Biochemist: How does a helical minibinder grip a surface crowded with carboxylates, which are costly to strip of water? The target is a MazG nucleotide pyrophosphohydrolase domain-containing protein from Erysipelothrix urinaevulpis.

Target sequence: MMNNTIEIIQSMREKFGWDQTDSIPFLIDALHEEVLELKESLNEFDQAFQDELADVLMYAISIAIDKGYDIEKIIYEKAKKVEKREY

Starting binder: GLEEEFERHRQLRRQAYREESEDPDEYAAILRAFRRLRRQVAAAVAEAAAAGGPRGRREEARLIKLLGRTQRNIGKVSDRLREVREALAARQ

Folding the sequences together gives this model.
Amino acid sequence: MMNNTIEIIQSMREKFGWDQTDSIPFLIDALHEEVLELKESLNEFDQAFQDELADVLMYAISIAIDKGYDIEKIIYEKAKKVEKREY
Amino acid sequence: GLEEEFERHRQLRRQAYREESEDPDEYAAILRAFRRLRRQVAAAVAEAAAAGGPRGRREEARLIKLLGRTQRNIGKVSDRLREVREALAARQ
């Protein structure tokens, strides 16, 4: 499932050359903007919300891809830390 | 300035979304406005790059960020315009 998602994103990025042109700082700035767009979409039609959520996910995943992170591993390890957290 | 124009156009898009507008002429007008802005921002990037120096480099970076935001909004409005046109055609 995650590998298929990664392939979809990279295929799209490669079609437009974005995998070569987009730096990590650029991707973070784009992610930030899309999070703001997502927040505003709460008052809009459902497809608008879905589109903004997809944009947020694609930018966050693109950062992980370009960093060479194993996305499932970093999420698993962080989730384990949170489960042990004391409040 | 250019950032204020960008925000004005973005708010027109958001308003159309909040109202769930299916008016293709409304989206086409917003798309034209963003495309016009893209030309202005691209020209400003070139001027900042030509000016050089730390101030020119800072201005160029700022404008490149605005150019990217403008390009993303062009894509969003273009997609929505296509969807509205397809929905209208399907009702015929």

Structural biologist: The binder presents helices 1 and 3, both rich in basic residues. All structures and binding changes here are computed predictions, not measurements. Each step alters the parent, the best binder so far.

Biochemist: What does Arg72Tyr, in helix 3, do to binding strength?

Structural biologist: Predicted strength falls sharply. Arg72 pairs with target Glu34 and rests against Ala30 and Tyr59. The tyrosine variant has no reliable modelled placement, so lost charge is only a possible cause.

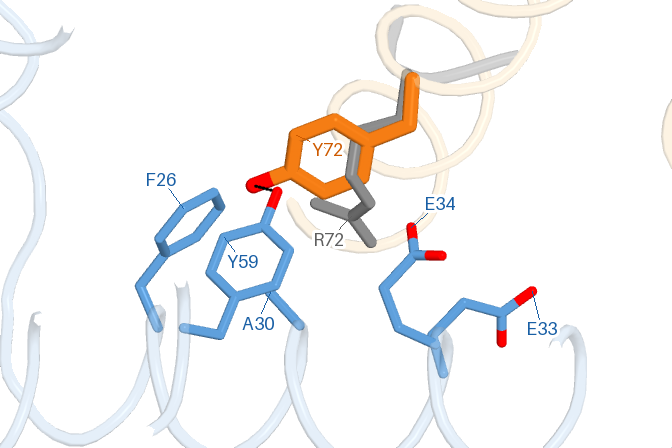
Arg72Tyr near target Ala30, Glu34 and Tyr59, with the old side chain gray, the new one orange and target residues blue. Dashes in these pictures mark polar contacts in a single prediction; the text goes by what most predictions agree on, which may be fewer bonds.

Biochemist: With Glu20Ala in a loop and Gly68Arg in helix 3, does it bind less well?

Structural biologist: No, it is predicted to bind better, and becomes the parent. Ala20 only grazes target Phe45, which Glu20 lay against. Arg68, unlike glycine, reaches the target, pairing with Asp22 and leaning on Phe26. Binder Tyr17 also gains target Ala48. Both replacements make the binder more positive, and either could be responsible.

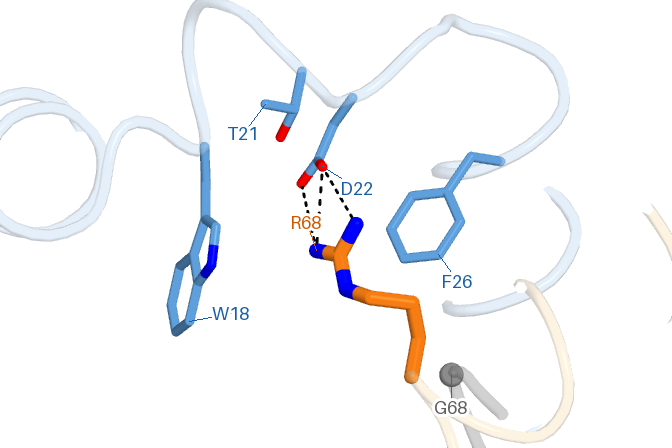
Gly68Arg near target Asp22 and Phe26.

Biochemist: Are Arg68Trp and Arg72Tyr together likely to reinforce the interaction?

Structural biologist: No, they likely undermine it. Trp68 covers target Phe26, Ala30 and Glu33 but drops the Asp22 salt bridge. Tyr72 trades bridges to target Glu33 and Glu34 for hydrogen bonds to Glu34 and Asp55, plus packing on Tyr59. The rings apparently cannot repay the lost charges.

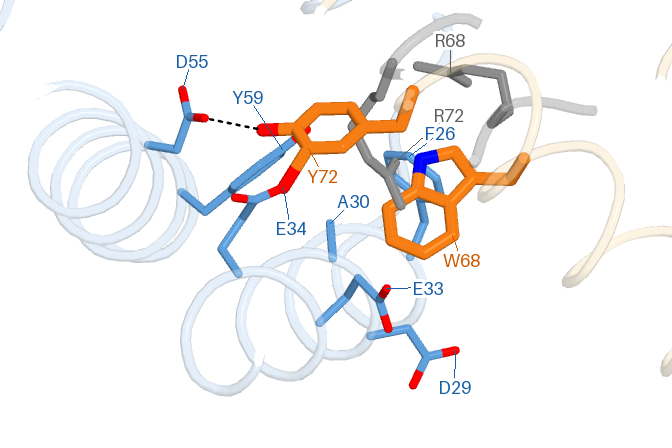
Arg68Trp and Arg72Tyr near target Phe26, Glu33, Glu34 and Asp55.

Biochemist: Does Arg69Ser, in helix 3, reduce binding?

Structural biologist: No, predicted binding holds, and the parent stays. A hydrogen bond to target Glu33 replaces the salt bridge and packing there, suggesting this charge is dispensable.

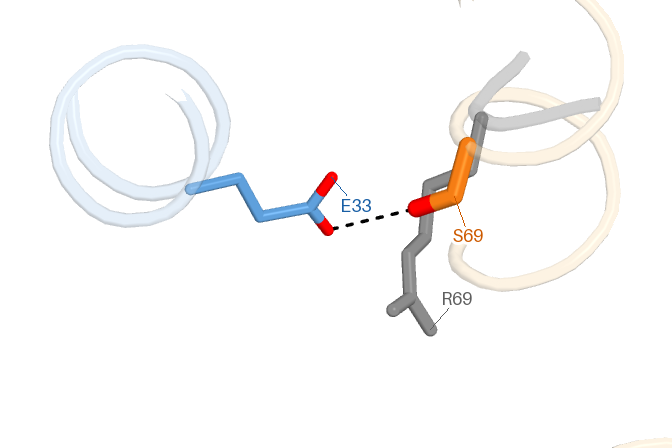
Arg69Ser beside target Glu33.

Biochemist: Does Arg13Asn, in helix 1, improve binding, or is it a liability?

Structural biologist: It's a predicted liability. Arg13 bridges to target Glu37, whereas asparagine, shorter and neutral, finds no lasting partner. Binder Tyr17 also loses target Ala48.

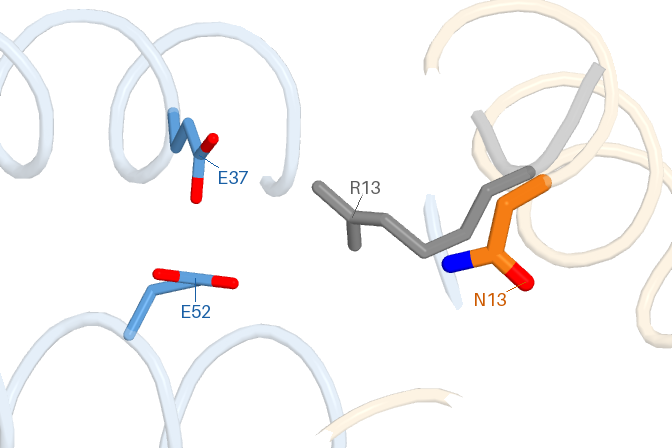
Arg13Asn near target Glu37 and Glu52.

Biochemist: How do Arg68Tyr and Arg80Lys, both in helix 3, affect binding strength?

Structural biologist: Predicted strength drops steeply. Tyr68 keeps target Phe26 but loses the Asp22 bridge, Lys80 hardly reaches target Phe45, where arginine packed, and Tyr17 leaves target Ala48. Neither replacement can be blamed alone.

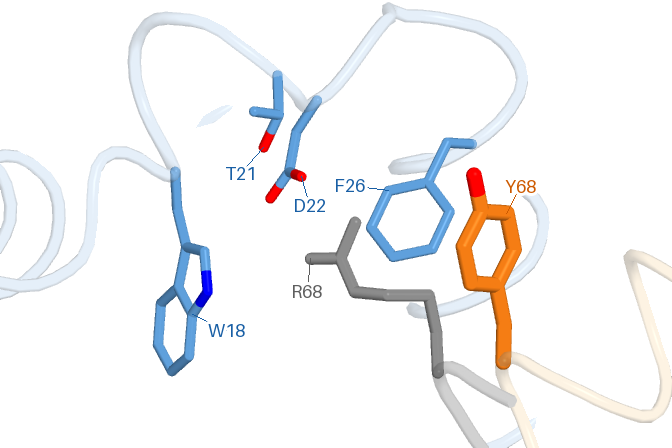
Arg68Tyr near target Asp22 and Phe26.

Biochemist: Does the Tyr17Glu variant, changed in helix 1, bind less well than the parent?

Structural biologist: Yes, far less well in the prediction. Tyrosine lies across target Glu44, Phe45 and Ala48. Glutamate keeps only Glu44, setting like charges together. Lost packing and repulsion probably both matter.

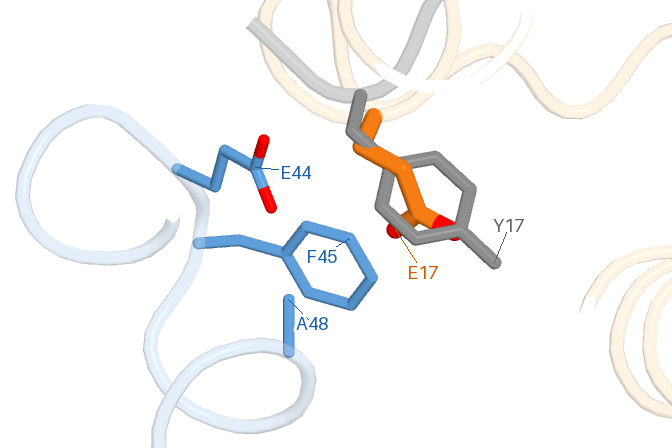
Tyr17Glu near target Glu44, Phe45 and Ala48.

Biochemist: Is Arg69His likely to reinforce the interaction?

Structural biologist: No, it likely weakens it. Histidine touches target Glu33 without a salt bridge, and binder Arg72 loses its Glu33 bridge too. Since serine is tolerated, the cause may be the missing hydrogen bond or the disturbed neighbour rather than charge at 69.

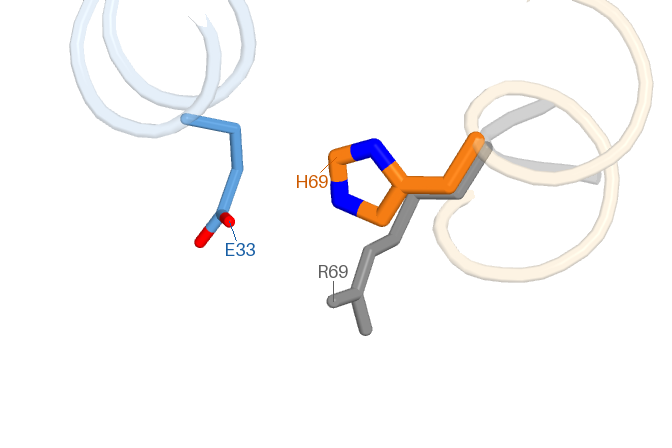
Arg69His beside target Glu33.

Biochemist: Does Arg68Lys reduce binding?

Structural biologist: No, computed binding is about level, and the parent stays. Lysine retains target Asp22 and Phe26, so either long cation seems to serve. Binder Tyr17 loses target Ala48 at no evident cost.

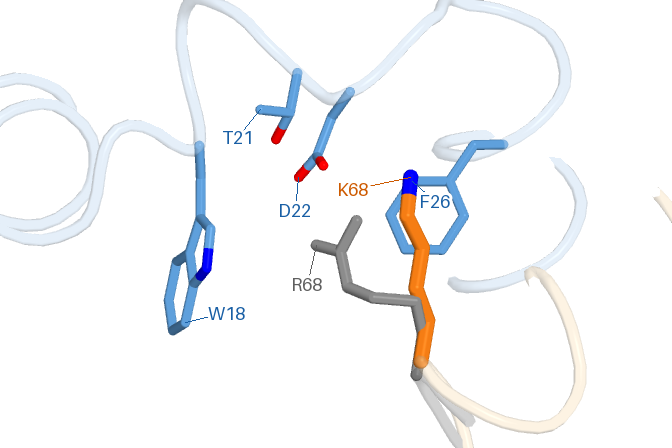
Arg68Lys near target Asp22 and Phe26.

Biochemist: Is Arg14Lys, in helix 1, an improvement or a liability?

Structural biologist: A predicted improvement, and it is carried forward. Lysine keeps the bridges to target Glu37, Glu40 and Glu44 and adds packing on Glu37, while giving up the Glu52 bridge and a hydrogen bond to Glu37's backbone. The contacts don't readily explain the gain; perhaps the slimmer cation fits better.

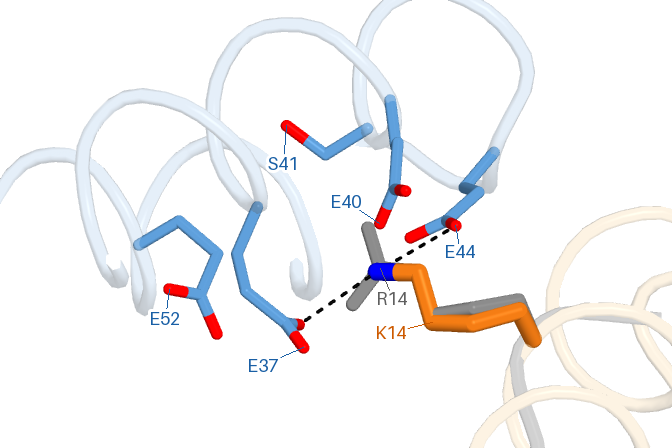
Arg14Lys among target Glu37, Glu40, Glu44 and Glu52.

Biochemist: What is the impact of Arg32Ser, in helix 2?

Structural biologist: Predicted binding is essentially unaffected, so the parent stays. Neither side chain engages the target, suggesting that charge away from the interface matters little.

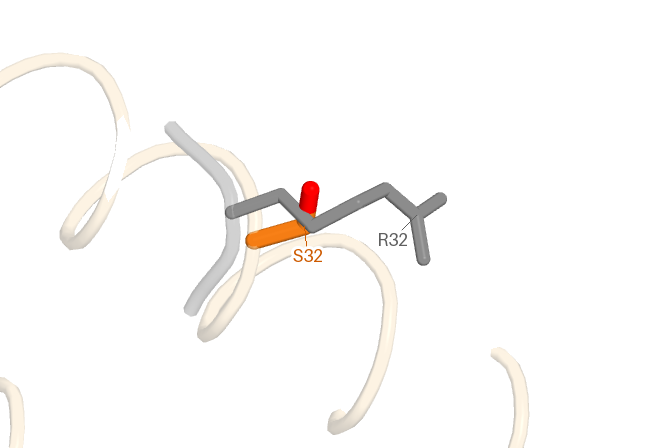
Arg32Ser, with no target residue close enough to be drawn.

Biochemist: With Arg13Gly and Arg72His, does it bind less well?

Structural biologist: Yes, the predicted loss is large. Gly13 gives up the bridge to target Glu37, and Lys14 stops packing there. His72 offers a hydrogen bond to target Glu34 in place of bridges to Glu33 and Glu34. Glycine may also loosen the helix, but these effects can't be separated.

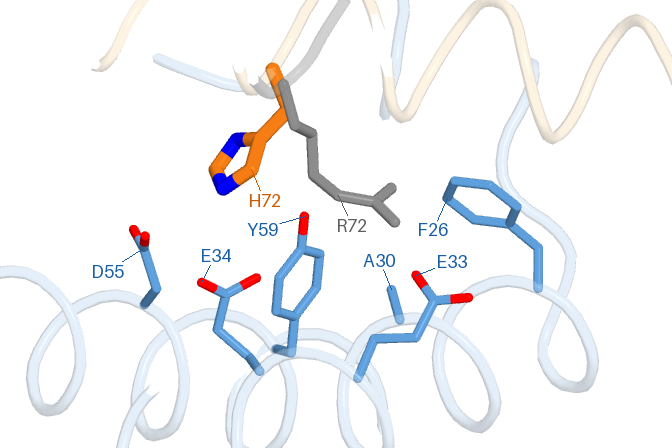
Arg72His near target Glu33 and Glu34.

Biochemist: Is Lys14Tyr likely to reinforce the interaction?

Structural biologist: No, it likely undermines it. Tyrosine still packs on target Glu37 and Glu40 and hydrogen-bonds to Glu37, but lysine's salt bridges vanish. Binder Arg18 takes over from Arg10 in pairing with target Glu40 and touches Asn43, apparently without compensating. This acidic cluster seems to want a cation.

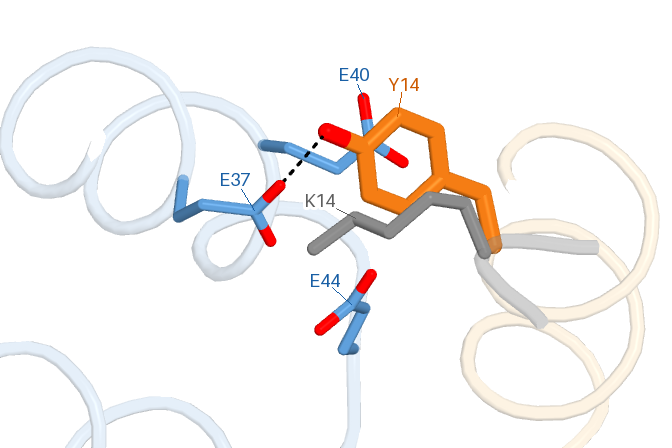
Lys14Tyr near target Glu37, Glu40 and Glu44.

Biochemist: Does Asn73Gln, in helix 3, reduce binding?

Structural biologist: No, it increases predicted binding and gives a new parent. Asparagine just brushes target Glu33, while the longer glutamine hydrogen-bonds to Glu37. Binder Lys76 switches from target Glu37 to Asp55, so the gain may come from better sharing of the carboxylates.

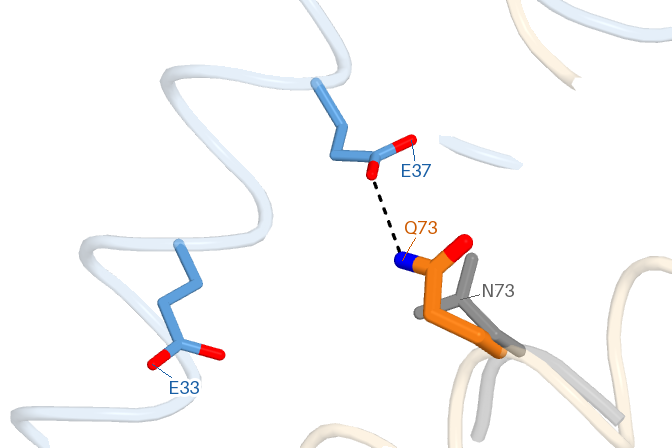
Asn73Gln near target Glu33 and Glu37.

Biochemist: Does Lys76Arg, in helix 3, help or hurt?

Structural biologist: It hurts predicted binding. Arginine keeps the bridges to target Glu34, Glu52 and Asp55 and adds Glu37, while binder Glu83 moves away from target Asp51. That sounds favorable, so the contacts explain little, though binder Arg72 does lose target Ala30. The bulkier group may crowd the site.

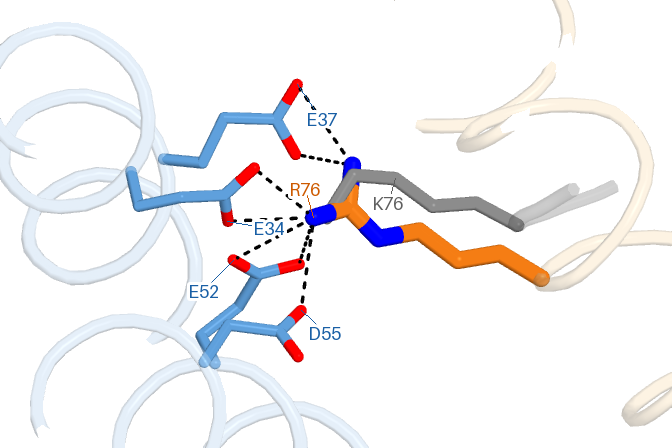
Lys76Arg among target Glu34, Glu37, Glu52 and Asp55.

Biochemist: What do Gln73Arg and Arg80Pro do to binding strength?

Structural biologist: Predicted strength decreases greatly. Arg73 replaces its predecessor's hydrogen bond with bridges to target Glu33 and Glu37, and binder Glu83 leaves target Asp51, but Pro80 abandons target Phe45. Proline plausibly distorts helix 3, although Arg73 is never seen alone.

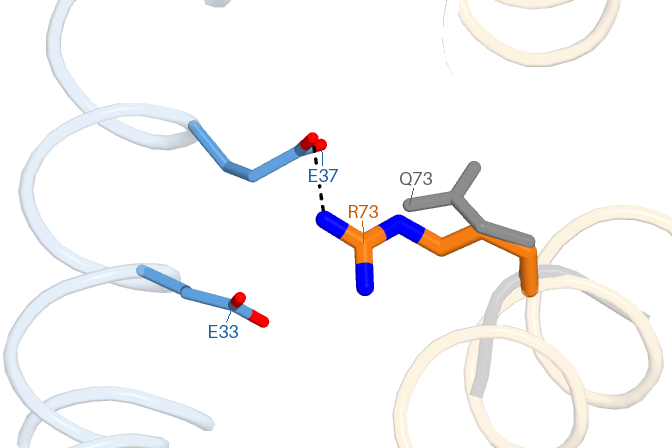
Gln73Arg near target Glu33 and Glu37.

Biochemist: Does the Tyr17Val variant bind less well than the parent?

Structural biologist: Yes, it is expected to bind much less well. Valine touches target Glu44 and Phe45 but misses Ala48, while binder Arg18 picks up target Asn43. Losing Ala48 was harmless with Arg68Lys, and valine adds no repulsion, so the broad ring itself probably matters.

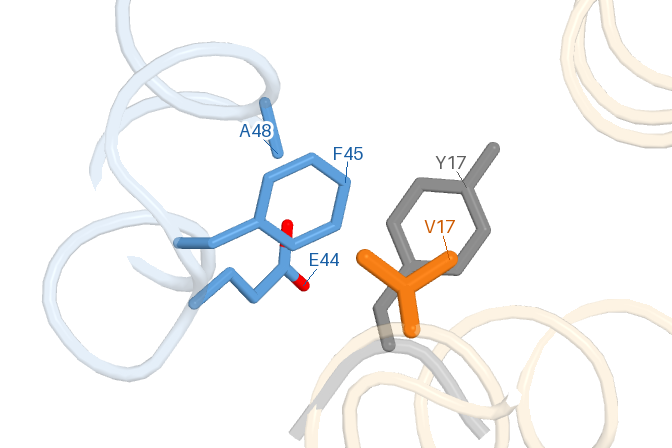
Tyr17Val near target Glu44, Phe45 and Ala48.

Biochemist: Which design is best overall?

Structural biologist: The one carrying Arg14Lys, Glu20Ala, Gly68Arg and Asn73Gln. It has a confidently modelled interface and is predicted to bind far better than the start.

Final binder: GLEEEFERHRQLRKQAYREASEDPDEYAAILRAFRRLRRQVAAAVAEAAAAGGPRGRREEARLIKLLRRTQRQIGKVSDRLREVREALAARQ

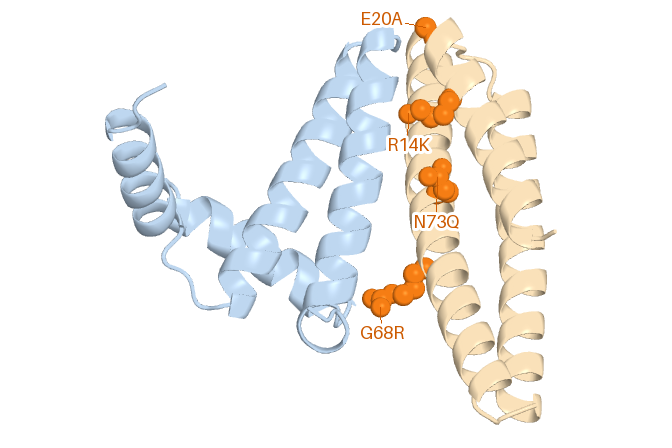
The whole final complex, with the target pale blue, the binder pale orange and side chains that differ from the start as orange spheres.

Biochemist: So what does this target want from a binder?

Structural biologist: The predictions favor well-placed cations around an aromatic anchor. On helix 1, that means Arg13 facing target Glu37, Lys14 among Glu37, Glu40 and Glu44, and Tyr17 over Glu44 and Phe45. Binder Arg10 also pairs with target Glu37 and Glu40, though its importance is untested.

On helix 3, they favor arginine or lysine at 68 for target Asp22 and Phe26, Arg72 by Glu33, Gln73 for Glu37, and Lys76 among Glu34, Glu52 and Asp55. Binder Arg80 against target Phe45 seems worth keeping, although it changes only alongside other replacements. Positions 32 and 69 accept serine.

The predictions discourage trading interface cations for rings, shortening residue 13, putting a small or acidic residue at 17, and probably placing proline in helix 3. Extra salt bridges are no guarantee: at 14 and 76, lysine is predicted to outperform arginine despite reaching fewer carboxylates.